# Design review: an antibody Fv against a Microviridae nonstructural protein

The target is a nonstructural protein from unclassified Microviridae, possibly a single domain of it.

Target sequence: MQTKAVSVFDKKTGLYSDPFFVRHLGDALRQWDIVRKNPDTKYGKNPEDFDLFTVGVFDDESGELIKEKPQHIASGV

Starting Fv: VH: QVQLQHSGGGLEQPGGSLRISCAASGFTFSSYDMSWVRQAPGKGLQWVSTIEGGGGKTHYADSVRGRFTVSRDTSKNMVYLQMNSLRVEDTALYYCVKIEFRNHFWGQGTLVTVSS VL: DIQMTQSPATLSVSPGETVTLSCRASQSVYEALAWYRHKAGQAPMILVSGASTRASGAPARFSGSGYGTEFTLTITSLQSEDFAVYYCLQIFDYQYTFGQGTKVEVK

Modelled complex:
């Protein structure tokens, strides 16, 4: 099984977060909508500072983490 | 540089079987989902099936589930669609498609005709 | 399955006009929405991905907007190659669904 590696890019620091893994990008979009709209999270406090990217794939049969060029999938605002 | 080259297609009778193929190049084939989309004469686009990258989990539209099987051969960079129990309504131009969130790449399609 | 409904079904317009096409999802697909132009005899061409990001190679006259269940594609200054059928596609889940299409034809 493969999962998609998704990371939050912080435009103020220029850094990507540790990735989290989803079966389908729709799951990442749903979770992102929750956190970017929650003012108690750092993402929800300043959502304009953050973008959501795919960064790779993880294969649970081989144990390989396959990197990919970051691809933007959602904005904070 | 992504290239999707179709092969197969042709005429079959109802109840028959046919396999169509798509050769992929220009990307890390094993890591990406591959899809089949069809267009029947005079109709719109219809998604048919997807095979996920890696483990090869498969997904099917209800209209083809149990009759069509999508598969891949990563050593040859090939995607296949095995079509069994063909029906006249399966007549269509079949496209091999690489669907990413930002980029979608289409082959030129292959025609499958099902008629008595 | 998530149903995608496009309107209008057919649009008759002159070259140079600006048009807006609509796509409605039966449930939220967030930003997971793409727009295609499909001209007869050619493979479909992606115009917009992620609801509002113009695809690489798509002409600048195409723009998308929307989120959740309501989406639009705007074409400014229609060119001759824009008389075609347009589809929206949701990729929120693996049961991908196209809208039924909007035909844009010359008046």
């Amino acid at each position: 099984m493969q999962t998609k590696a998704v990371s939050v890019f912080d435009k103020k620091t220029g850094l990507y977060s540790d990735p989290f893994f989803v079966r389908h990008l729709g799951d990442a979009l749903r979770q992102w909508d929750i956190v970017r709209k929650n003012p108690d999270t750092k993402y929800g406090k300043n959502p304009e500072d953050f973008d959501l990217f795919t960064v790779g794939v993880f294969d649970d049969e081989s144990g390989e983490l396959i990197k990919e060029k970051p691809q933007h999938i959602a904005s904070g605002v | 540089q992504v290239q999707l080259q179709h092969s197969g297609g042709g005429l079959e009778q109802p109840g028959g079987s046919l396999r169509i193929s798509c050769a992929a190049s220009g990307f890390t084939f094993s890591s990406y989902d591959m899809s089949w989309v069809r267009q029947a004469p005079g109709k719109g686009l219809q998604w048919v099936s997807t095979i996920e990258g890696g483990g090869g989990k498969t997904h099917y539209a209800d209209s083809v589930r149990g009759r069509f099987t999508v598969s891949r051969d990563t050593s040859k960079n090939m995607v296949y669609l095995q079509m069994n129990s063909l029906r006249v309504e399966d007549t269509a131009l079949y496209y091999c498609v690489k669907i990413e969130f930002r980029n979608h790449f289409w082959g030129q399609g292959t025609l499958v005709t099902v008629s008595s | 399955d998530i149903q995608m409904t496009q309107s209008p079904a057919t649009l008759s317009v002159s070259p140079g006009e600006t048009v807006t096409l609509s796509c409605r999802a039966s449930q939220s697909v967030y930003e997971a929405l793409a727009w295609y132009r499909h001209k007869a005899g050619q493979a479909p061409m992606i115009l917009v991905s992620g609801a509002s990001t113009r695809a690489s190679g798509a002409p600048a006259r195409f723009s998308g907007s929307g989120y959740g269940t309501e989406f639009t594609l705007t074409i400014t200054s229609l060119q001759s190659e824009d008389f075609a059928v347009y589809y929206c596609l949701q990729i929120f889940d693996y049961q991908y669904t196209f809208g039924q299409g909007t035909k844009v034809e010359v008046k």

The site spans a helical stretch of the target from Leu25 to Lys37, the preceding loop with Arg23 and His24, and strand and loop residues near both ends of the chain. Numbering runs sequentially along each chain and follows no antibody scheme. Every structure and binding effect described here is computed, not measured. Each variant is built on, and compared with, the best design so far, called the incumbent.

## 1. VH Phe101→Leu

VH Phe101, in CDR-H3, rests against target Leu25, Leu29 and Ile73. Swapping in leucine is predicted to leave the Fv a weaker binder. The variant cannot be placed reliably, but a smaller side chain plausibly covers this hydrophobic patch less well. Phe101 stays.

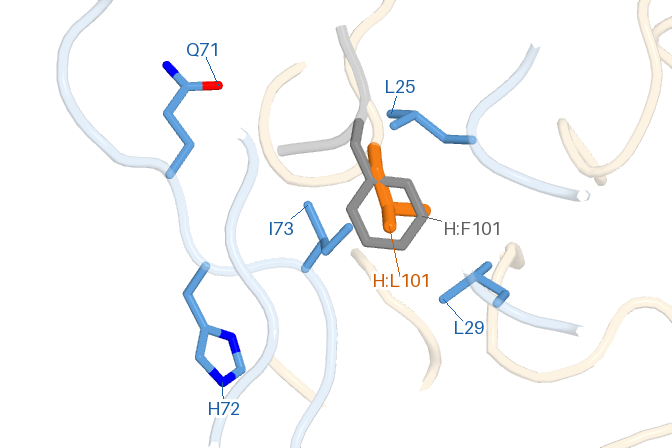
VH Phe101→Leu beside target Leu25, Leu29 and Ile73, with the old side chain gray, the new one orange and target residues blue. These views use one predicted model apiece and draw its polar contacts as dashes; only those that persist from model to model count as bonds in the text.

## 2. VH Lys57→Glu

VH Lys57, in CDR-H2, lies close to target Arg23, which is also positive. Modelled engagement of the target intensifies with the edit. Glu57 forms a salt bridge with Arg23, and replacing repulsion with attraction probably explains the gain, even though VH Asp33 loses its bridge to target Lys4. This variant becomes the incumbent.

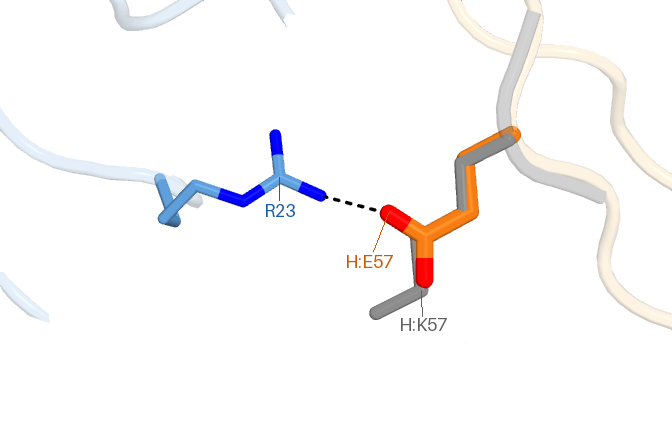
VH Lys57→Glu with target Arg23.

## 3. VH Asn103→Asp

VH Asn103, in CDR-H3, only grazes target Gln71. Predicted binding after the edit is about the same. Aspartate makes equally slight contact, so the added charge seems to find little to do. The edit is not kept.

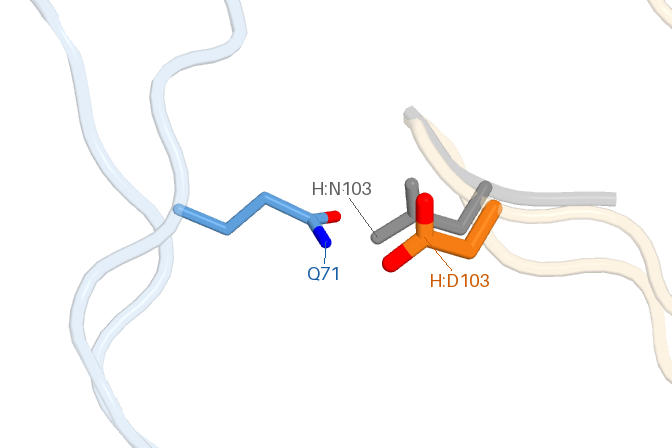
VH Asn103→Asp with target Gln71.

## 4. VL Ala32→Trp

VL Ala32, in CDR-L1, just reaches target Leu29. Relative to the incumbent, tryptophan is expected to be highly detrimental to binding. No dependable binding geometry emerges, perhaps because the indole has no room against the target helix. Ala32 stays.

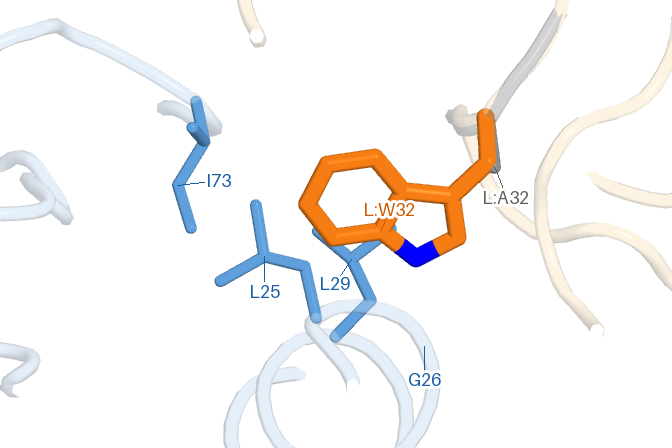
VL Ala32→Trp, laid onto the incumbent's pose, with target Leu25, Gly26, Leu29 and Ile73.

## 5. VL Asp93→His

VL Asp93, in CDR-L3, brushes target His24. According to the structural model, histidine decreases binding. Contact with His24 remains marginal, while VL Glu31 loses its salt bridge to target Arg36. That loss may matter, though the local contacts do not explain it. The edit is dropped.

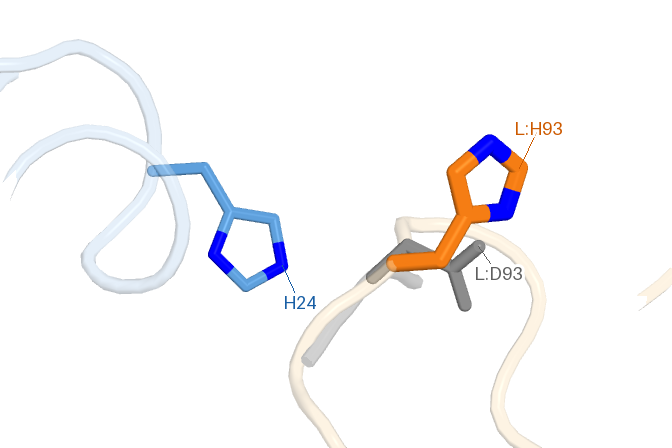
VL Asp93→His with target His24.

## 6. VH Ser31→Gln

VH Ser31, in CDR-H1, lightly touches target Gln2, Lys4, Val57 and Ile66. Swapping in glutamine should, by the prediction, leave the Fv about as good a binder. The longer side chain skims only Gln2 and Ile66, apparently adding nothing firm. Ser31 stays.

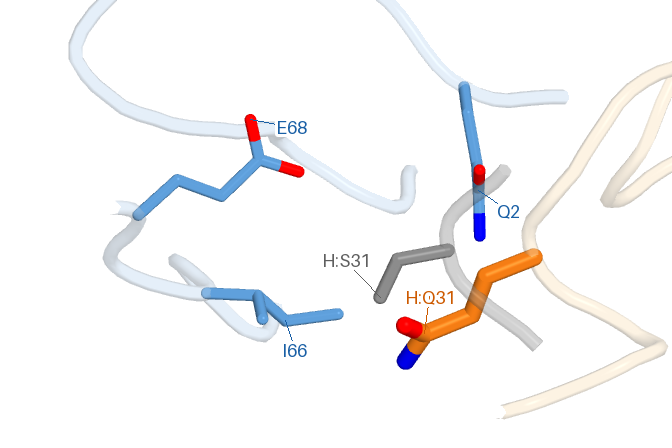
VH Ser31→Gln with target Gln2, Ile66 and Glu68.

## 7. VH Tyr32→Phe

VH Tyr32, in CDR-H1, lies against target Glu68. Computed engagement persists essentially unchanged with phenylalanine. The ring keeps that contact and VH Asp33 regains its bridge to target Lys4. The hydroxyl appears dispensable, but the edit is not carried forward.

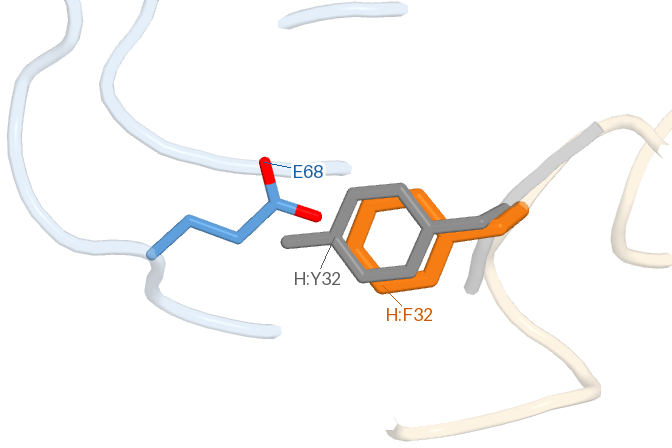
VH Tyr32→Phe with target Glu68.

## 8. VH Tyr32→His

This edit also replaces the VH ring lying against target Glu68. Predicted binding afterwards is stronger. His32 has only glancing contact with Glu68, while neighboring VH Ser31 now settles against target Ile66. A smaller ring may let CDR-H1 sit closer, which would fit phenylalanine making no difference. This variant becomes the incumbent.

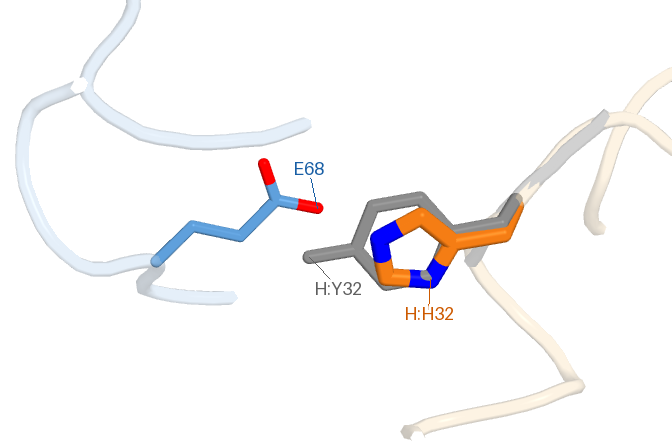
VH Tyr32→His with target Glu68.

## 9. VH Phe101→Val

Valine replaces the VH ring that spans target Leu25, Leu29 and Ile73. The edit is predicted to be detrimental relative to the incumbent. Val101 still meets Leu25 and Ile73 but no longer Leu29, suggesting it is too short to cover the patch. Phe101 stays.

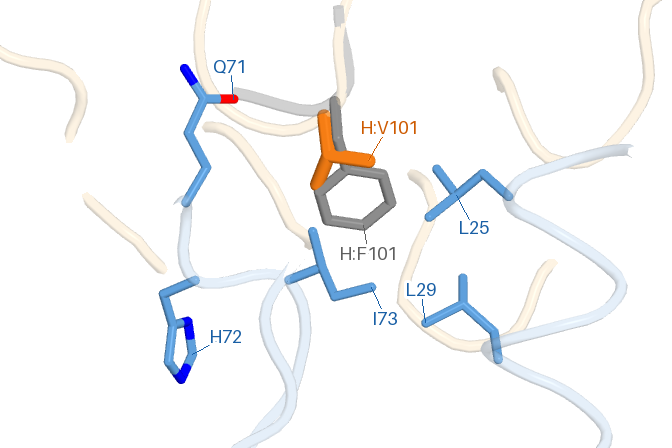
VH Phe101→Val with target Leu25, Leu29 and Ile73.

## 10. VH Asp33→Glu + VL Glu31→Trp

In the incumbent, VH Asp33 forms a salt bridge with target Lys4, and VL Glu31 forms one with target Arg36. According to the structural model, the pair of edits greatly decreases binding. The Fv's position is left uncertain. Tryptophan removes Arg36's charged partner and adds bulk, a plausible cause, but the two effects cannot be separated. Neither edit is kept from this variant.

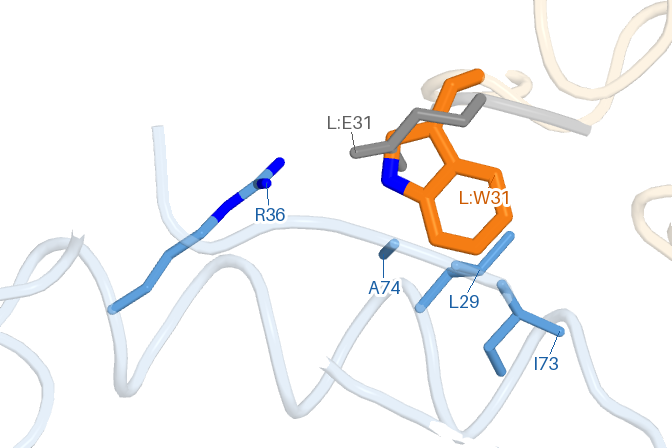
VL Glu31→Trp, laid onto the incumbent's pose, with target Leu29, Arg36, Ile73 and Ala74.

## 11. VH Phe101→Gln

Here a polar amide replaces the VH ring on target Leu25, Leu29 and Ile73. Swapping in glutamine is expected to leave the Fv a weaker binder. It docks differently, with Gln101 against target Gln2, Thr3 and Val57 and hydrogen-bonded to the Arg23 backbone. Hydrophobic contact at this position probably helps fix the original orientation. The edit is dropped.

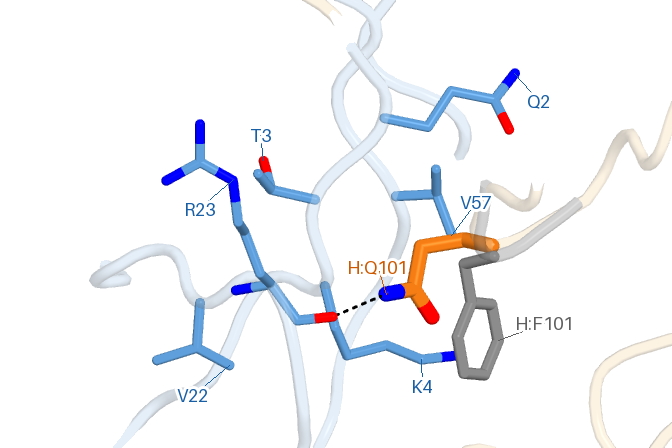
VH Phe101→Gln, with the incumbent laid onto the new pose, near target Gln2, Thr3, Arg23 and Val57.

## 12. VH Gly55→Asp

VH Gly55, in CDR-H2, makes faint contact with target Glu61. Modelled engagement wanes sharply with aspartate. The Fv shifts and Asp55 finds no lasting partner. VH Ser30 loses its backbone hydrogen bond to target Gln2, VH Ser31 leaves Ile66, and the VL Glu31 bridge to Arg36 breaks. Repulsion from Glu61, or a loop shape that needs glycine, could be responsible. Gly55 stays.

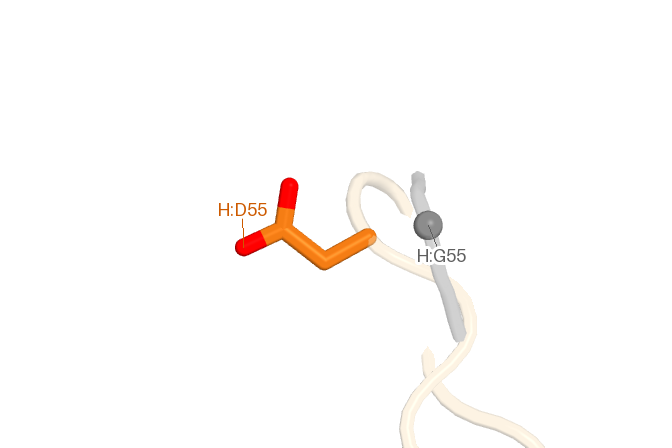
VH Gly55→Asp, with the incumbent laid onto the new pose and no target residue close enough to draw.

## 13. VH Phe101→Leu

Leucine again replaces the ring on target Leu25, Leu29 and Ile73, now with VH Glu57 and His32 present. Predicted binding after the edit is much weaker. Leu101 reaches Leu29 and Ile73 but misses Leu25. VL Glu31 trades its bridge to target Arg36 for contact with Leu29, and VH Ser31 leaves target Ile66. Like valine, leucine seems unable to span the patch, and it is not kept.

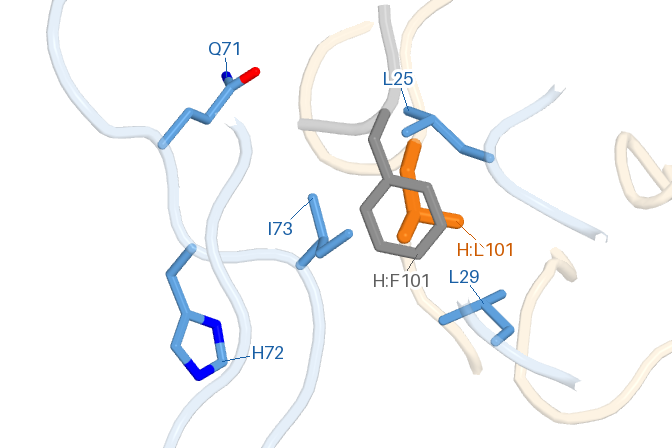
VH Phe101→Leu with target Leu25, Leu29 and Ile73.

## 14. VH Ser30→Arg + VL Tyr30→Ser

VH Ser30 hydrogen-bonds through its backbone to target Gln2, and VL Tyr30 lies along target Leu29, Arg30 and Asp33. Together the edits are computed to be highly detrimental. No trustworthy complex results. Removing a broad ring from the target helix could account for this, as could crowding by the new arginine, and neither edit is tested alone. Both are dropped.

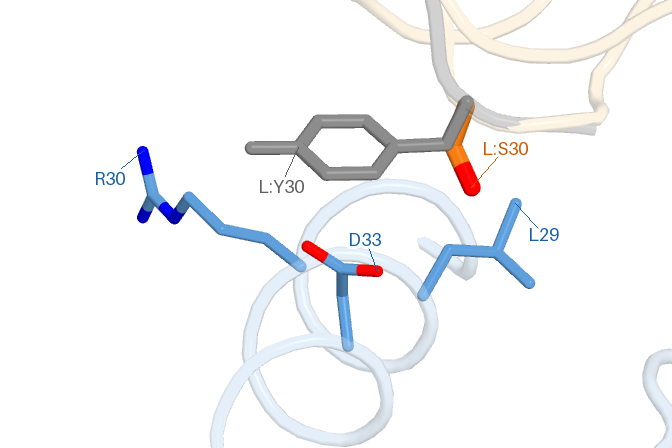
VL Tyr30→Ser, laid onto the incumbent's pose, with target Leu29, Arg30 and Asp33.

## 15. VH Phe101→Ser

Serine takes the place of the VH ring on target Leu25, Leu29 and Ile73. According to the structural model, this greatly decreases binding. VH Ser101 and Glu100 hydrogen-bond to target Gln71, and VL Ile91 contacts target Leu25 and makes a backbone hydrogen bond to His24. However, VH Arg102 loses its hydrogen bonds to target His72. The new contacts apparently cannot make up for these and the missing ring. Phe101 stays.

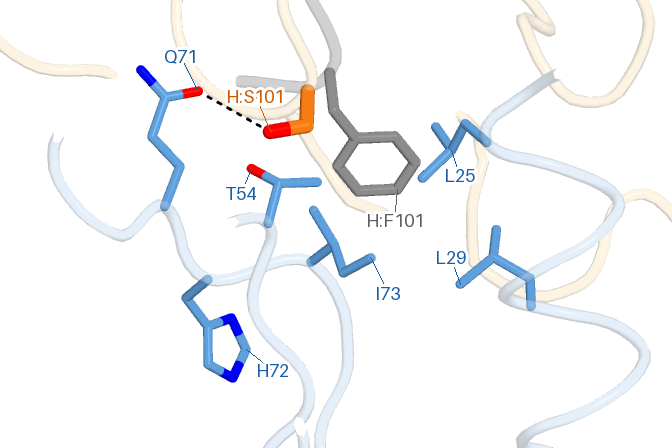
VH Phe101→Ser with target Leu25, Leu29, Gln71, His72 and Ile73.

## 16. VH Arg102→Glu

VH Arg102, in CDR-H3, rests on target Gln71 and hydrogen-bonds to both the backbone and side chain of His72. Swapping in glutamate is predicted to leave the Fv an about equally good binder. Glu102 keeps the Gln71 contact and the bond to the His72 backbone. Elsewhere, VH Ser31 gains a hydrogen bond to target Glu68, and VL Glu31 meets target Leu29. Charge seems to matter little at this position. Arg102 stays.

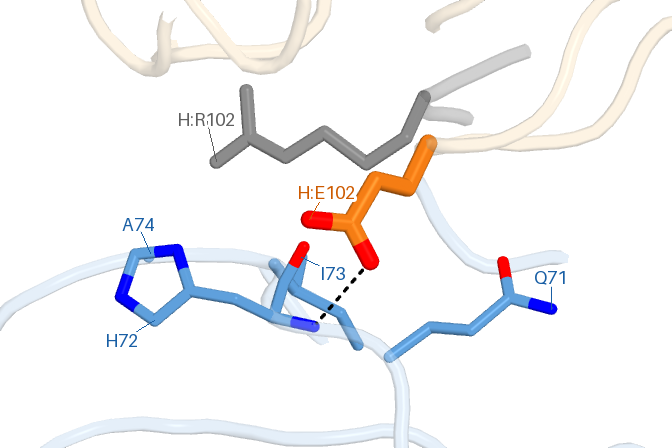
VH Arg102→Glu with target Gln71, His72, Ile73 and Ala74.

## 17. VL Phe92→Leu

VL Phe92, in CDR-L3, covers target Gly26 and makes a backbone hydrogen bond to His24. Computed engagement wanes markedly with leucine. Leu92 still touches Gly26, but its backbone now bonds to the Gly26 backbone instead, and VH Ser30 and Ser31 lose their hold on target Gln2 and Ile66. A flat ring may suit the surface that glycine leaves open and help seat the whole Fv. The edit is dropped.

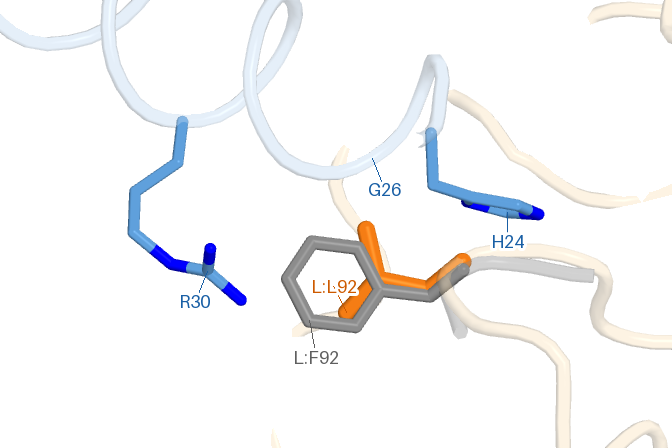
VL Phe92→Leu with target His24, Gly26 and Arg30.

## 18. VH Asp33→Glu + VH Asn103→Asp

VH Asp33 pairs with target Lys4, while VH Asn103 only grazes target Gln71. Predicted binding after the two edits is stronger. Glu33 has no persistent target contact, Asp103 hydrogen-bonds to Gln71, and VL Tyr96 gains a hydrogen bond to target His24. These bonds may outweigh the lost salt bridge. Asp103 alone made no difference on an earlier incumbent and Glu33 is never tested alone, so the credit goes to the pair. This variant becomes the incumbent.

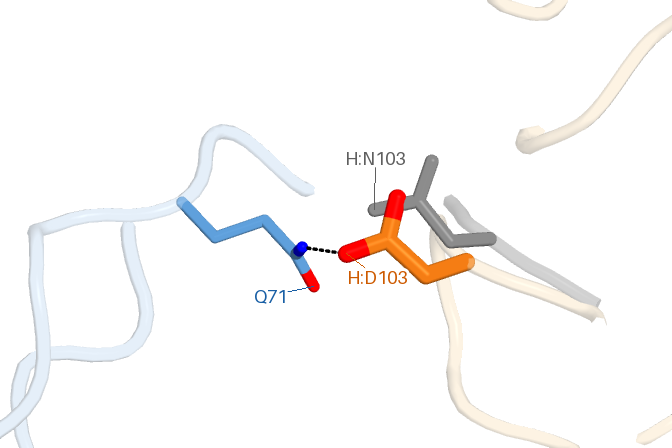
VH Asn103→Asp with target Gln71.

## The final design

Variant 18 is the best design overall, carrying VH Tyr32→His + Asp33→Glu + Lys57→Glu + Asn103→Asp with VL unchanged. It is predicted to bind far better than the starting Fv, and its interface is modelled with confidence.

Final Fv: VH: QVQLQHSGGGLEQPGGSLRISCAASGFTFSSHEMSWVRQAPGKGLQWVSTIEGGGGETHYADSVRGRFTVSRDTSKNMVYLQMNSLRVEDTALYYCVKIEFRDHFWGQGTLVTVSS VL: DIQMTQSPATLSVSPGETVTLSCRASQSVYEALAWYRHKAGQAPMILVSGASTRASGAPARFSGSGYGTEFTLTITSLQSEDFAVYYCLQIFDYQYTFGQGTKVEVK

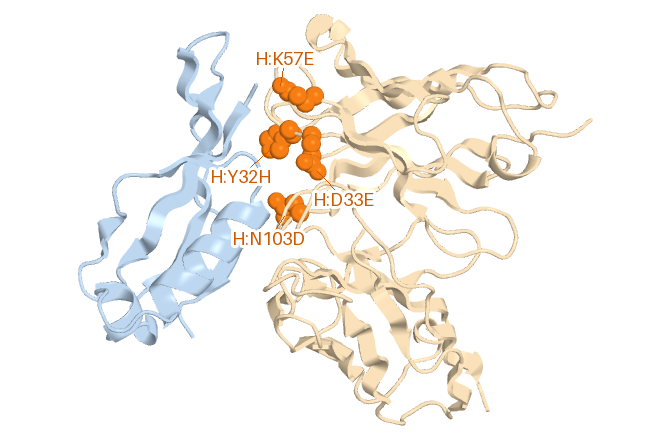
The final complex, with the target pale blue, the Fv pale orange and side chains that differ from the start as orange spheres.

## What this target wants from a binder

The predictions favor an aromatic core. Phenylalanine at VH 101 spans target Leu25, Leu29 and Ile73, and every smaller or polar replacement tried does worse. VL Phe92 over target Gly26 is likewise preferred to leucine. VL Tyr30 along the target helix looks worth keeping, though it is changed only in a pair.

Around that core, the models favor acidic partners for target arginines: VH Glu52 for Arg23 and VL Glu31 for Arg36. Glutamate is preferred to lysine at VH 57, although its bridge is not among the final contacts, so removing repulsion may be its lasting contribution. The bridge to target Lys4 appears expendable.

Polar contacts complete the modelled interface. VH Arg102 and Asp103 engage target Gln71, with Arg102 also bonding to His72, though glutamate serves about as well at 102. VL Tyr94 and Tyr96 meet target His24, and framework VL Tyr67 bonds to target Asp33 and Arg36. VH Ser30 and Ser31 reach target Gln2, Val57 and Ile66, with histidine favored next door at VH 32.

The predictions argue against shrinking the core rings, placing a bulky residue at VL 32, putting histidine at VL 93, or replacing VH Gly55 with an acid near target Glu61.